Q: The target is phosphoribosyl-AMP cyclohydrolase: MVELNFEKSVDGLLPAVVQDYVSGEVLMLAYINKLSWEKTLETGQAHYWSRSRNSLWLKGESSGNVQVIHDILVDCDSDTVVFKVDQIGDAACHTGHRSCFFRRVHQGELVVEGKPLFDPAQVYGSK

The starting binder is a nanobody: QVQLQESGGGLVQPGGSLRLSCAASGTILSRGGTGWYRQAPGKERELVASILGSGGTNYAESVEGRFTISRDNVKNTLYLQMNSLKPEDTAMYYCRDAYSNSWGQGTQVTVSS

Predicted structure:
């Protein structure tokens, strides 16, 4: 298996940039450790490491909106990856937007671009 | 409905070769990664080889240089060419499609004199 340079990171985590495999749109950024990296290679579905839960995280496990790996690129010193994915369910972000990068910096403010693909309150039961 | 049908297993002598096939319907193998897994008696299922939708391959260390994974996108079929087979390669071999998260039923490979 391809090995990454997890030793270069203080906490054993490396960044993963997540891109739509067709359009090239950047959908999100998350972190992987050796376990989530190996699980991703093993399953073909994107796994991340959750620091808040201190556990493996299969993106979309509860919703079924997993990220199916189409391709993986590794940077020149093996400490950053790009996951090129088919984002099942179209939205990568819990806000309902296709990308988590839906706000633009403009004149000292964050300006929302686009509309969510679904209403998060209707899907996640906001109270 | 997704179906993955493995074939090509059998009994072979050490040093021999087999070619496994996995014909898929109801899914498109090139959309995501697909792979071959094996499970020997008393052991956990392990990845043998995988191929991404882009064509990038990954191999378990125990089989690298001896096995070759490939995919025919026109036939929607995954292959595993197994050369220089050893008794420790004896296992049930399974095909998996990551896009549909589906498994085949398995094909037995037995390497013995």
């Amino acid at each position: 298996m391809v090995e990454l340079n997890f030793e270069k990171s203080v906490d054993g985590l490396l960044p993963a940039v997540v891109q739509d495999y067709v359009s090239g749109e950047v959908l999100m950024l998350a972190y992987i450790n050796k376990l989530s990296w190996e699980k991703t290679l093993e399953t073909g579905q994107a796994h991340y490491w959750s620091r808040s839960r201190n556990s493996l995280w299969l993106k979309g496990e509860s919703s079924g909106n997993v990220q199916v790996i189409h391709d993986i690129l590794v940077d020149c010193d093996s400490d950053t990856v790009v996951f090129k994915v088919d984002q099942i369910g179209d939205a990568a972000c819990h806000t309902g937007h296709r990308s988590c990068f839906f706000r633009r910096v403009h004149q000292g403010e964050l300006v929302v671009e686009g509309k969510p693909l679904f209403d998060p309150a209707q899907v996640y039961g906001s109270k | 409905q997704v179906q993955l049908q493995e074939s090509g297993g059998g009994l072979v002598q050490p040093g021999g070769s087999l070619r496994l096939s996995c014909a898929a319907s109801g899914t498109i193998l090139s959309r995501g990664g697909t792979g071959w897994y094996r499970q020997a008696p008393g052991k956990e299922r392990e990845l043998v080889a995988s191929i991404l939708g882009s064509g990038g391959t990954n191999y378990a260390e125990s089989v690298e240089g001896r096995f070759t994974i490939s995919r025919d996108n026109v036939k929607n079929t995954l292959y595993l060419q197994m050369n220089s087979l050893k008794p420790e390669d004896t296992a049930m071999y399974y095909c998996r499609d990551a896009y549909s998260n589906s498994w085949g039923q398995g094909t037995q490979v037995t390497v013995s004199s």

Where do they meet?

A: All structures and binding effects here are computed predictions, not measurements. Numbering runs sequentially along each chain, without an antibody scheme. The binder's CDR1 and CDR2 loops form backbone hydrogen bonds with a target strand at Ile69 and His70, and binder Arg31 makes a salt bridge with target Asp86. CDR3 lies against target Thr43, Gly44 and Gln45, where a helix runs into a loop.

Q: Consider p.Arg96Ser in CDR3. The arginine rests on target Thr43 and hydrogen-bonds to its backbone. Does the mutation raise, lower or preserve binding?

A: It lowers predicted binding sharply, leaving no reliable pose. Serine is probably too short to reach target Thr43. The starting sequence remains the working design.

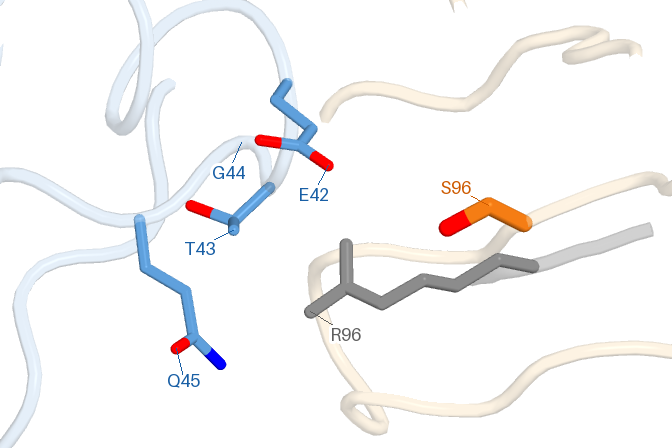
The p.Arg96Ser site beside target Glu42 to Gln45, with the old side chain gray, the new one orange and target residues blue. Only one of the repeated predictions is pictured each time, with dashes for its possible hydrogen bonds; the text counts only contacts that most of the models share.

Q: Binder Gly53 in CDR2 shares a backbone hydrogen bond with target His70. Which way does binding move with p.Gly53Lys?

A: Steeply downward in the prediction, so glycine stays. No convincing complex emerges. This spot may need glycine's small size or unusual backbone freedom.

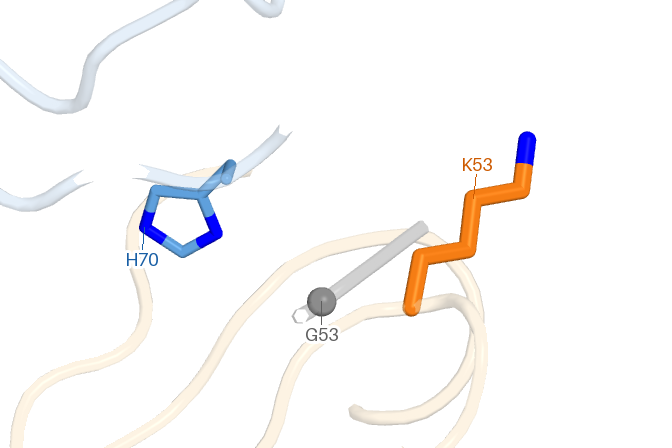
The p.Gly53Lys site beside target His70.

Q: Binder Tyr99 in CDR3 lies against target Val68 and Ile88. Does p.Tyr99Arg strengthen the binder's hold?

A: Yes, predicted binding is stronger, and the mutation enters the working design. Arginine still touches target Val68 and adds a salt bridge with target Asp86. Its long stem and positive tip likely suit a greasy patch bordered by an acid.

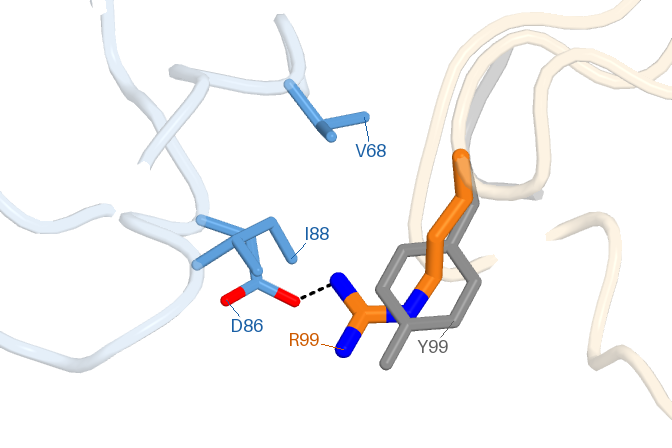
The p.Tyr99Arg site with target Val68, Asp86 and Ile88.

Q: Back at binder Gly53, with its backbone bond to target His70, does p.Gly53Asp favor or disfavor binding?

A: It strongly disfavors modelled binding and is dropped. The binder again lacks a dependable placement. Since both charges fail, the trouble is probably the loss of glycine itself.

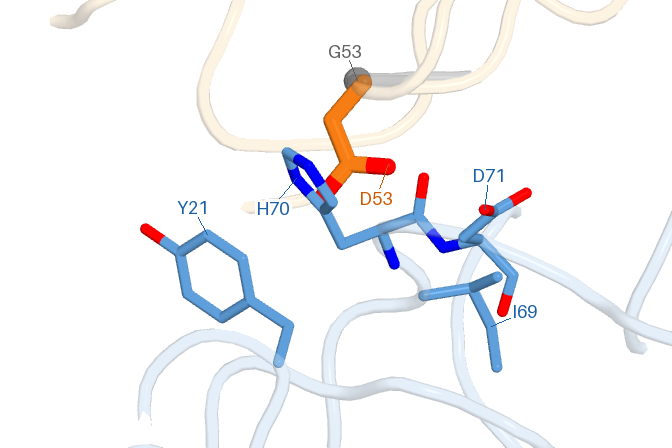
The p.Gly53Asp variant laid onto the earlier design's pose, with target Tyr21, Ile69, His70 and Asp71.

Q: Binder Asn101 in CDR3 only grazes target Gln45. True or false: p.Asn101Thr would favor binding over the working design.

A: False; it is predicted to disfavor binding heavily, with no trustworthy pose, so asparagine stays. So faint a contact doesn't explain the loss, though branched threonine might alter the loop's shape.

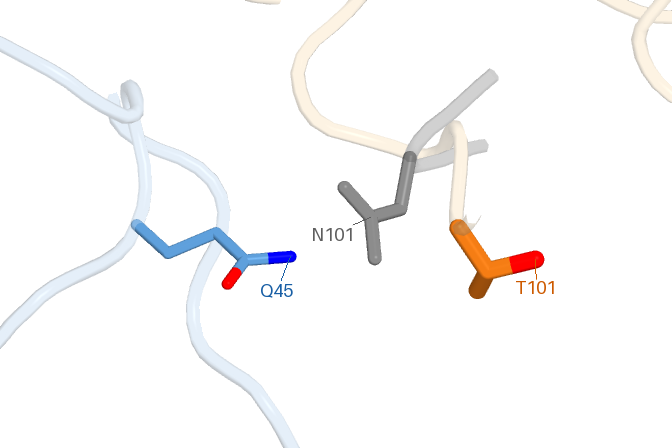
The p.Asn101Thr site beside target Gln45.

Q: Binder Ser54 in CDR2 nestles against target His70 and Asp71, hydrogen-bonding to both. With p.Ser54Thr, would the complex be more or less stable?

A: Far less stable, by prediction, and serine is kept. The variant finds no clear binding position. Threonine retains a hydroxyl, so its extra methyl may crowd a tight fit.

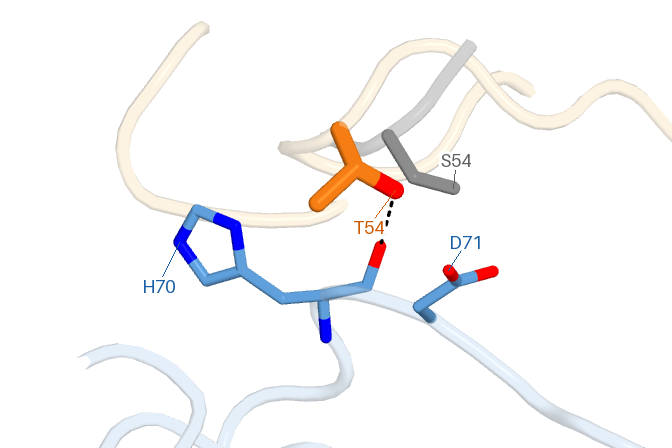
The p.Ser54Thr site with target His70 and Asp71.

Q: Consider p.Ser30Thr in CDR1, where the serine just brushes target His70. Is binding raised, lowered or preserved this round?

A: Predicted binding is roughly preserved, and the working design keeps serine. Binder Thr30 makes a backbone hydrogen bond to target His70, but that apparently adds little, perhaps because it replaces a bond to water.

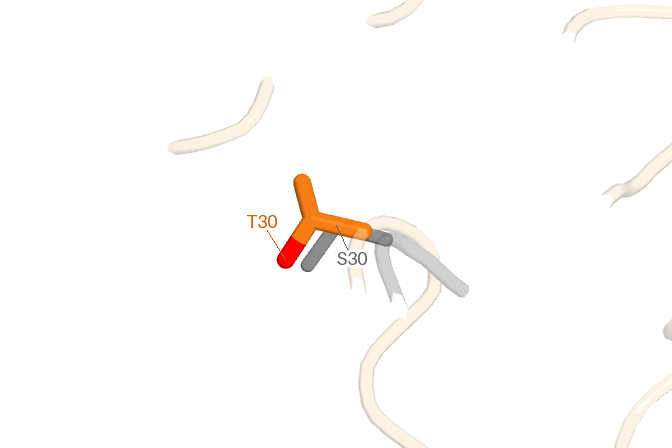
The p.Ser30Thr site, with no target residue near enough to draw.

Q: Binder Gly33 in CDR1 pairs its backbone with that of target Ile69. In which direction does p.Gly33Tyr move binding?

A: Upward: computed binding improves, and Tyr33 joins Arg99 in the working design. The backbone bond survives, while the ring settles against target Leu41, Thr43 and Gly44 and the hydroxyl bonds to the backbones of target Leu41 and Glu42. Tyrosine likely fills space at the helix end that glycine leaves empty.

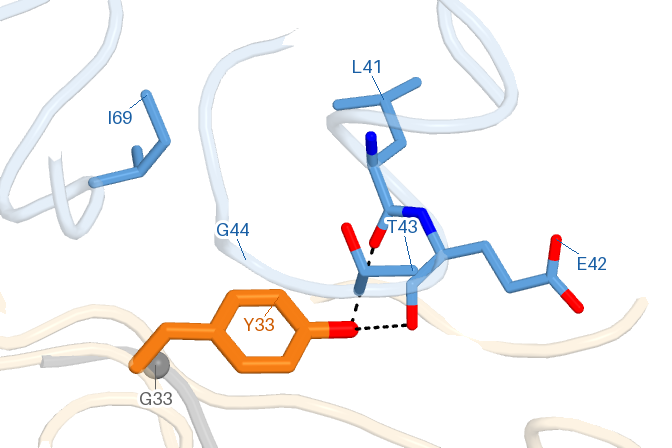
The p.Gly33Tyr site with target Leu41 to Gly44 and Ile69.

Q: Does p.Tyr33Trp, replacing that ring at the target's helix end, strengthen the hold?

A: No, predicted binding stays about level, so tyrosine remains. Tryptophan covers target Glu42, Thr43 and Gly44 without tyrosine's hydrogen bonds, and binder Ser54 loses its packing against target His70. The broader ring may make up for those losses.

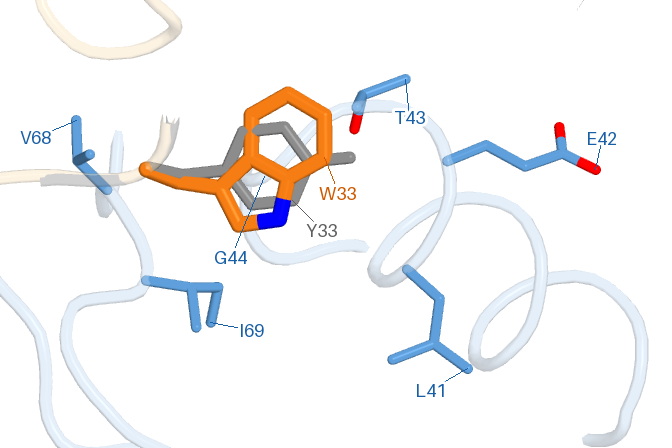
The p.Tyr33Trp site with target Leu41 to Gly44, Val68 and Ile69.

Q: Binder Gly32 in CDR1 makes only glancing contact with target Val68, Ile69 and His70. Does p.Gly32Phe favor or disfavor binding?

A: Neither, in the prediction, and it is not adopted. The ring meets target Tyr21, Val68, His70 and Asp86, but binder Ser54 gives up packing and a hydrogen bond to target His70. The gains and losses plausibly cancel.

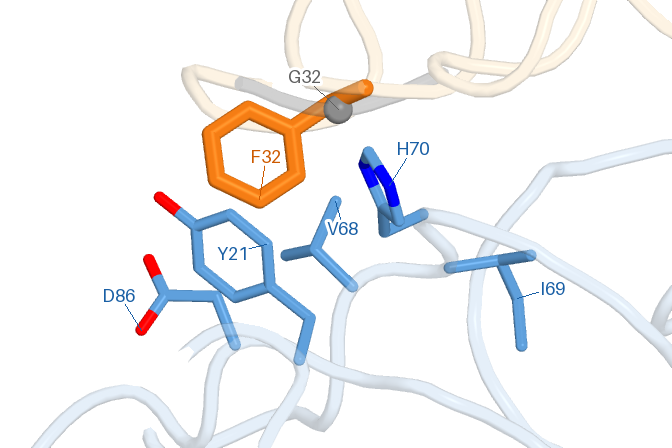
The p.Gly32Phe site with target Tyr21, Val68, Ile69, His70 and Asp86.

Q: True or false: p.Tyr33Arg, removing the ring that lies on target Leu41, Thr43 and Gly44, would favor binding.

A: False; expected binding falls greatly, and tyrosine stays. No credible pose remains. A flexible, charged side chain seems a poor substitute for a flat aromatic face here.

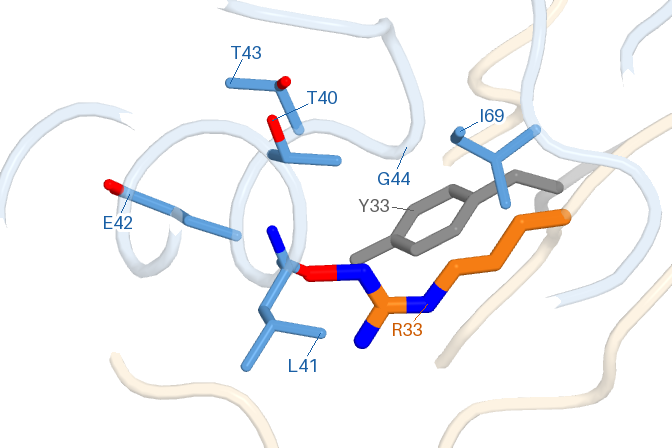
The p.Tyr33Arg site with target Thr40 to Gly44 and Ile69.

Q: If p.Ser54Tyr replaces the serine bonded to target His70 and Asp71, is the complex more or less stable?

A: Much less stable, as modelled, so serine stays. Tyrosine touches both residues and keeps the backbone pairing, but loses serine's other hydrogen bonds. Binder Leu52, Arg96 and Ala98 also lose contacts with target Asp71, Thr43 and Gln45, respectively. Taken with threonine, this suggests that extra bulk here unsettles the interface.

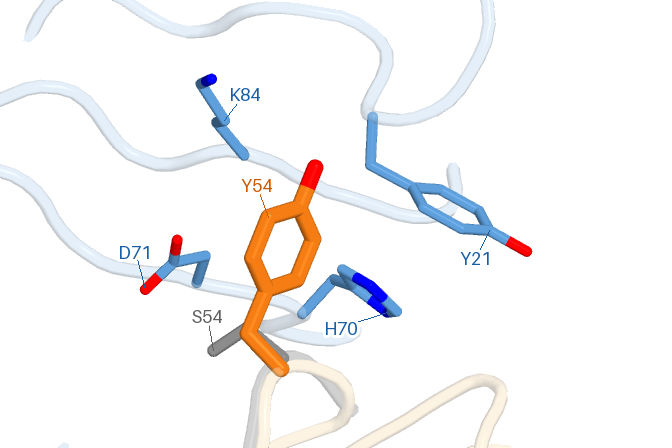
The p.Ser54Tyr site with target Tyr21, His70, Asp71 and Lys84.

Q: Consider p.Tyr33Phe, which removes the hydroxyl bonded to target Leu41 and Glu42. Does it raise, lower or preserve binding?

A: It roughly preserves predicted binding, leaving the working design unchanged. Phenylalanine keeps the same packing and the backbone bond with target Ile69. The ring, more than the hydroxyl, therefore appears to supply the benefit.

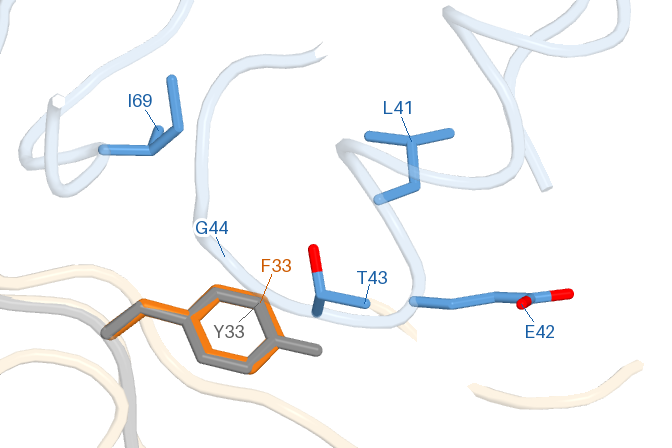
The p.Tyr33Phe site with target Leu41 to Gly44 and Ile69.

Q: For p.Arg96Gly, which removes the side chain holding target Thr43, which way does binding go?

A: Downward: predicted binding weakens, and arginine is retained. Glycine makes no lasting contact. Binder Tyr33 gains packing against target Ile69, but loses it against target Leu41, along with its bond to target Glu42. Arginine's reach probably steadies the binder at the helix end. The contacts don't explain why the drop is milder than with serine, which goes into an earlier working design.

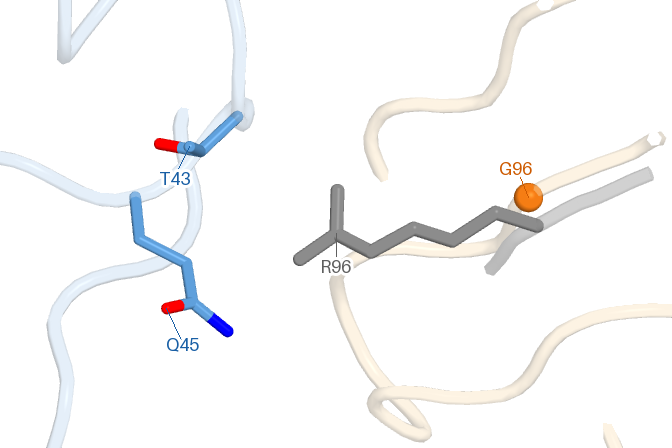
The p.Arg96Gly site with target Thr43 and Gln45.

Q: Binder Leu52 in CDR2 leans on target Asp71. Does p.Leu52Gly strengthen binding?

A: No, computed binding gets far weaker, so leucine stays. Glycine merely skims target His70. Binder Arg31 loses its bond to that histidine, and binder Tyr33 lets go of target Leu41 while gaining packing against target Ile69. Leucine may act as a brace that also positions CDR1.

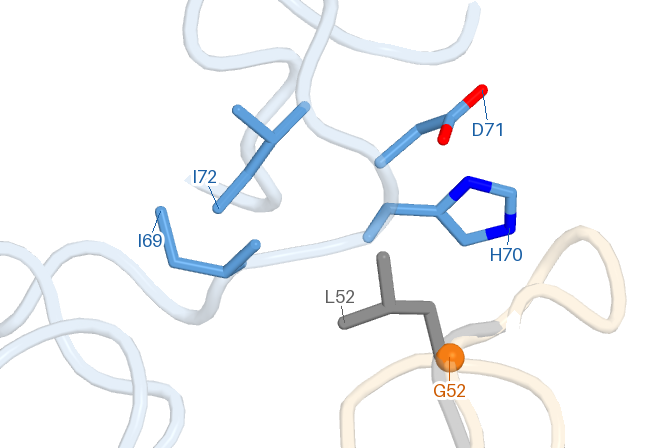
The p.Leu52Gly site with target Ile69 to Ile72.

Q: Binder Asn58 in CDR2 scarcely reaches target Met1 and Leu41. Does p.Asn58Ile favor or disfavor binding?

A: It favors predicted binding and is carried forward. Isoleucine sits against target Leu41, likely offering that hydrophobic side chain a better partner than a polar amide.

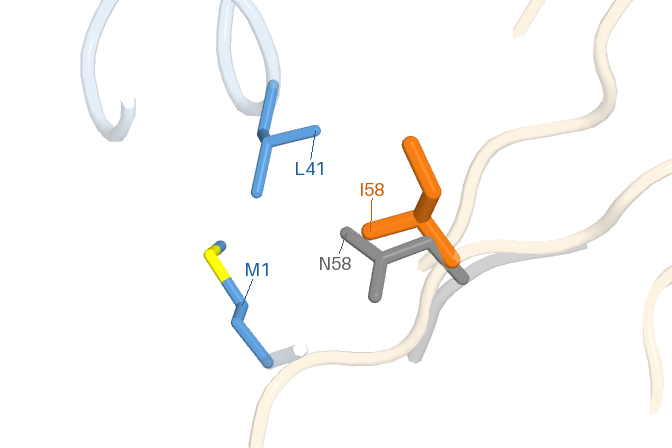
The p.Asn58Ile site with target Met1 and Leu41.

Q: Which design comes out best across the rounds?

A: The one carrying p.Gly33Tyr + p.Asn58Ile + p.Tyr99Arg, predicted to bind far better than the start: QVQLQESGGGLVQPGGSLRLSCAASGTILSRGYTGWYRQAPGKERELVASILGSGGTIYAESVEGRFTISRDNVKNTLYLQMNSLKPEDTAMYYCRDARSNSWGQGTQVTVSS

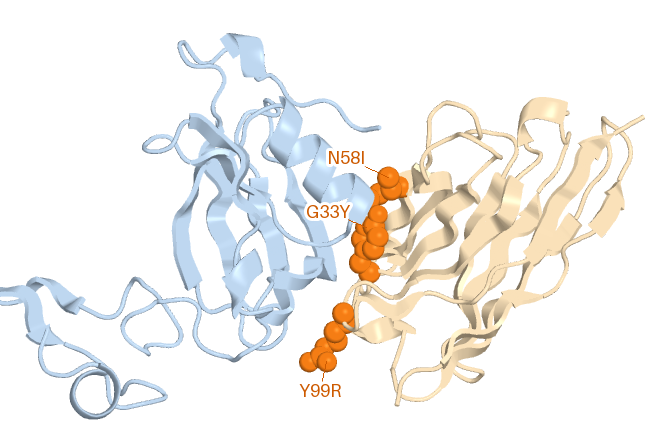
The whole final complex, with the target pale blue, the binder pale orange and side chains that differ from the start as orange spheres.

Q: What does this target want from a binder?

A: At the target's helix end, the predictions favor an aromatic ring at binder position 33, hydrophobic isoleucine at 58 and a long arginine at 96. Near target Asp86 they favor positive charge, supplied by binder Arg31 and Arg99. Along target His70 and Asp71 they favor a close-fitting CDR2, with leucine at 52, glycine at 53 and serine at 54.

On the binder, they argue against a charged side chain at 53, extra bulk at 54, arginine at 33, threonine at 101, and trimming 52 or 96. Added contacts at 30 and 32 bring no predicted gain. The favored approach is to fill open space and match the target's local chemistry while leaving the CDR2 backbone pairing undisturbed.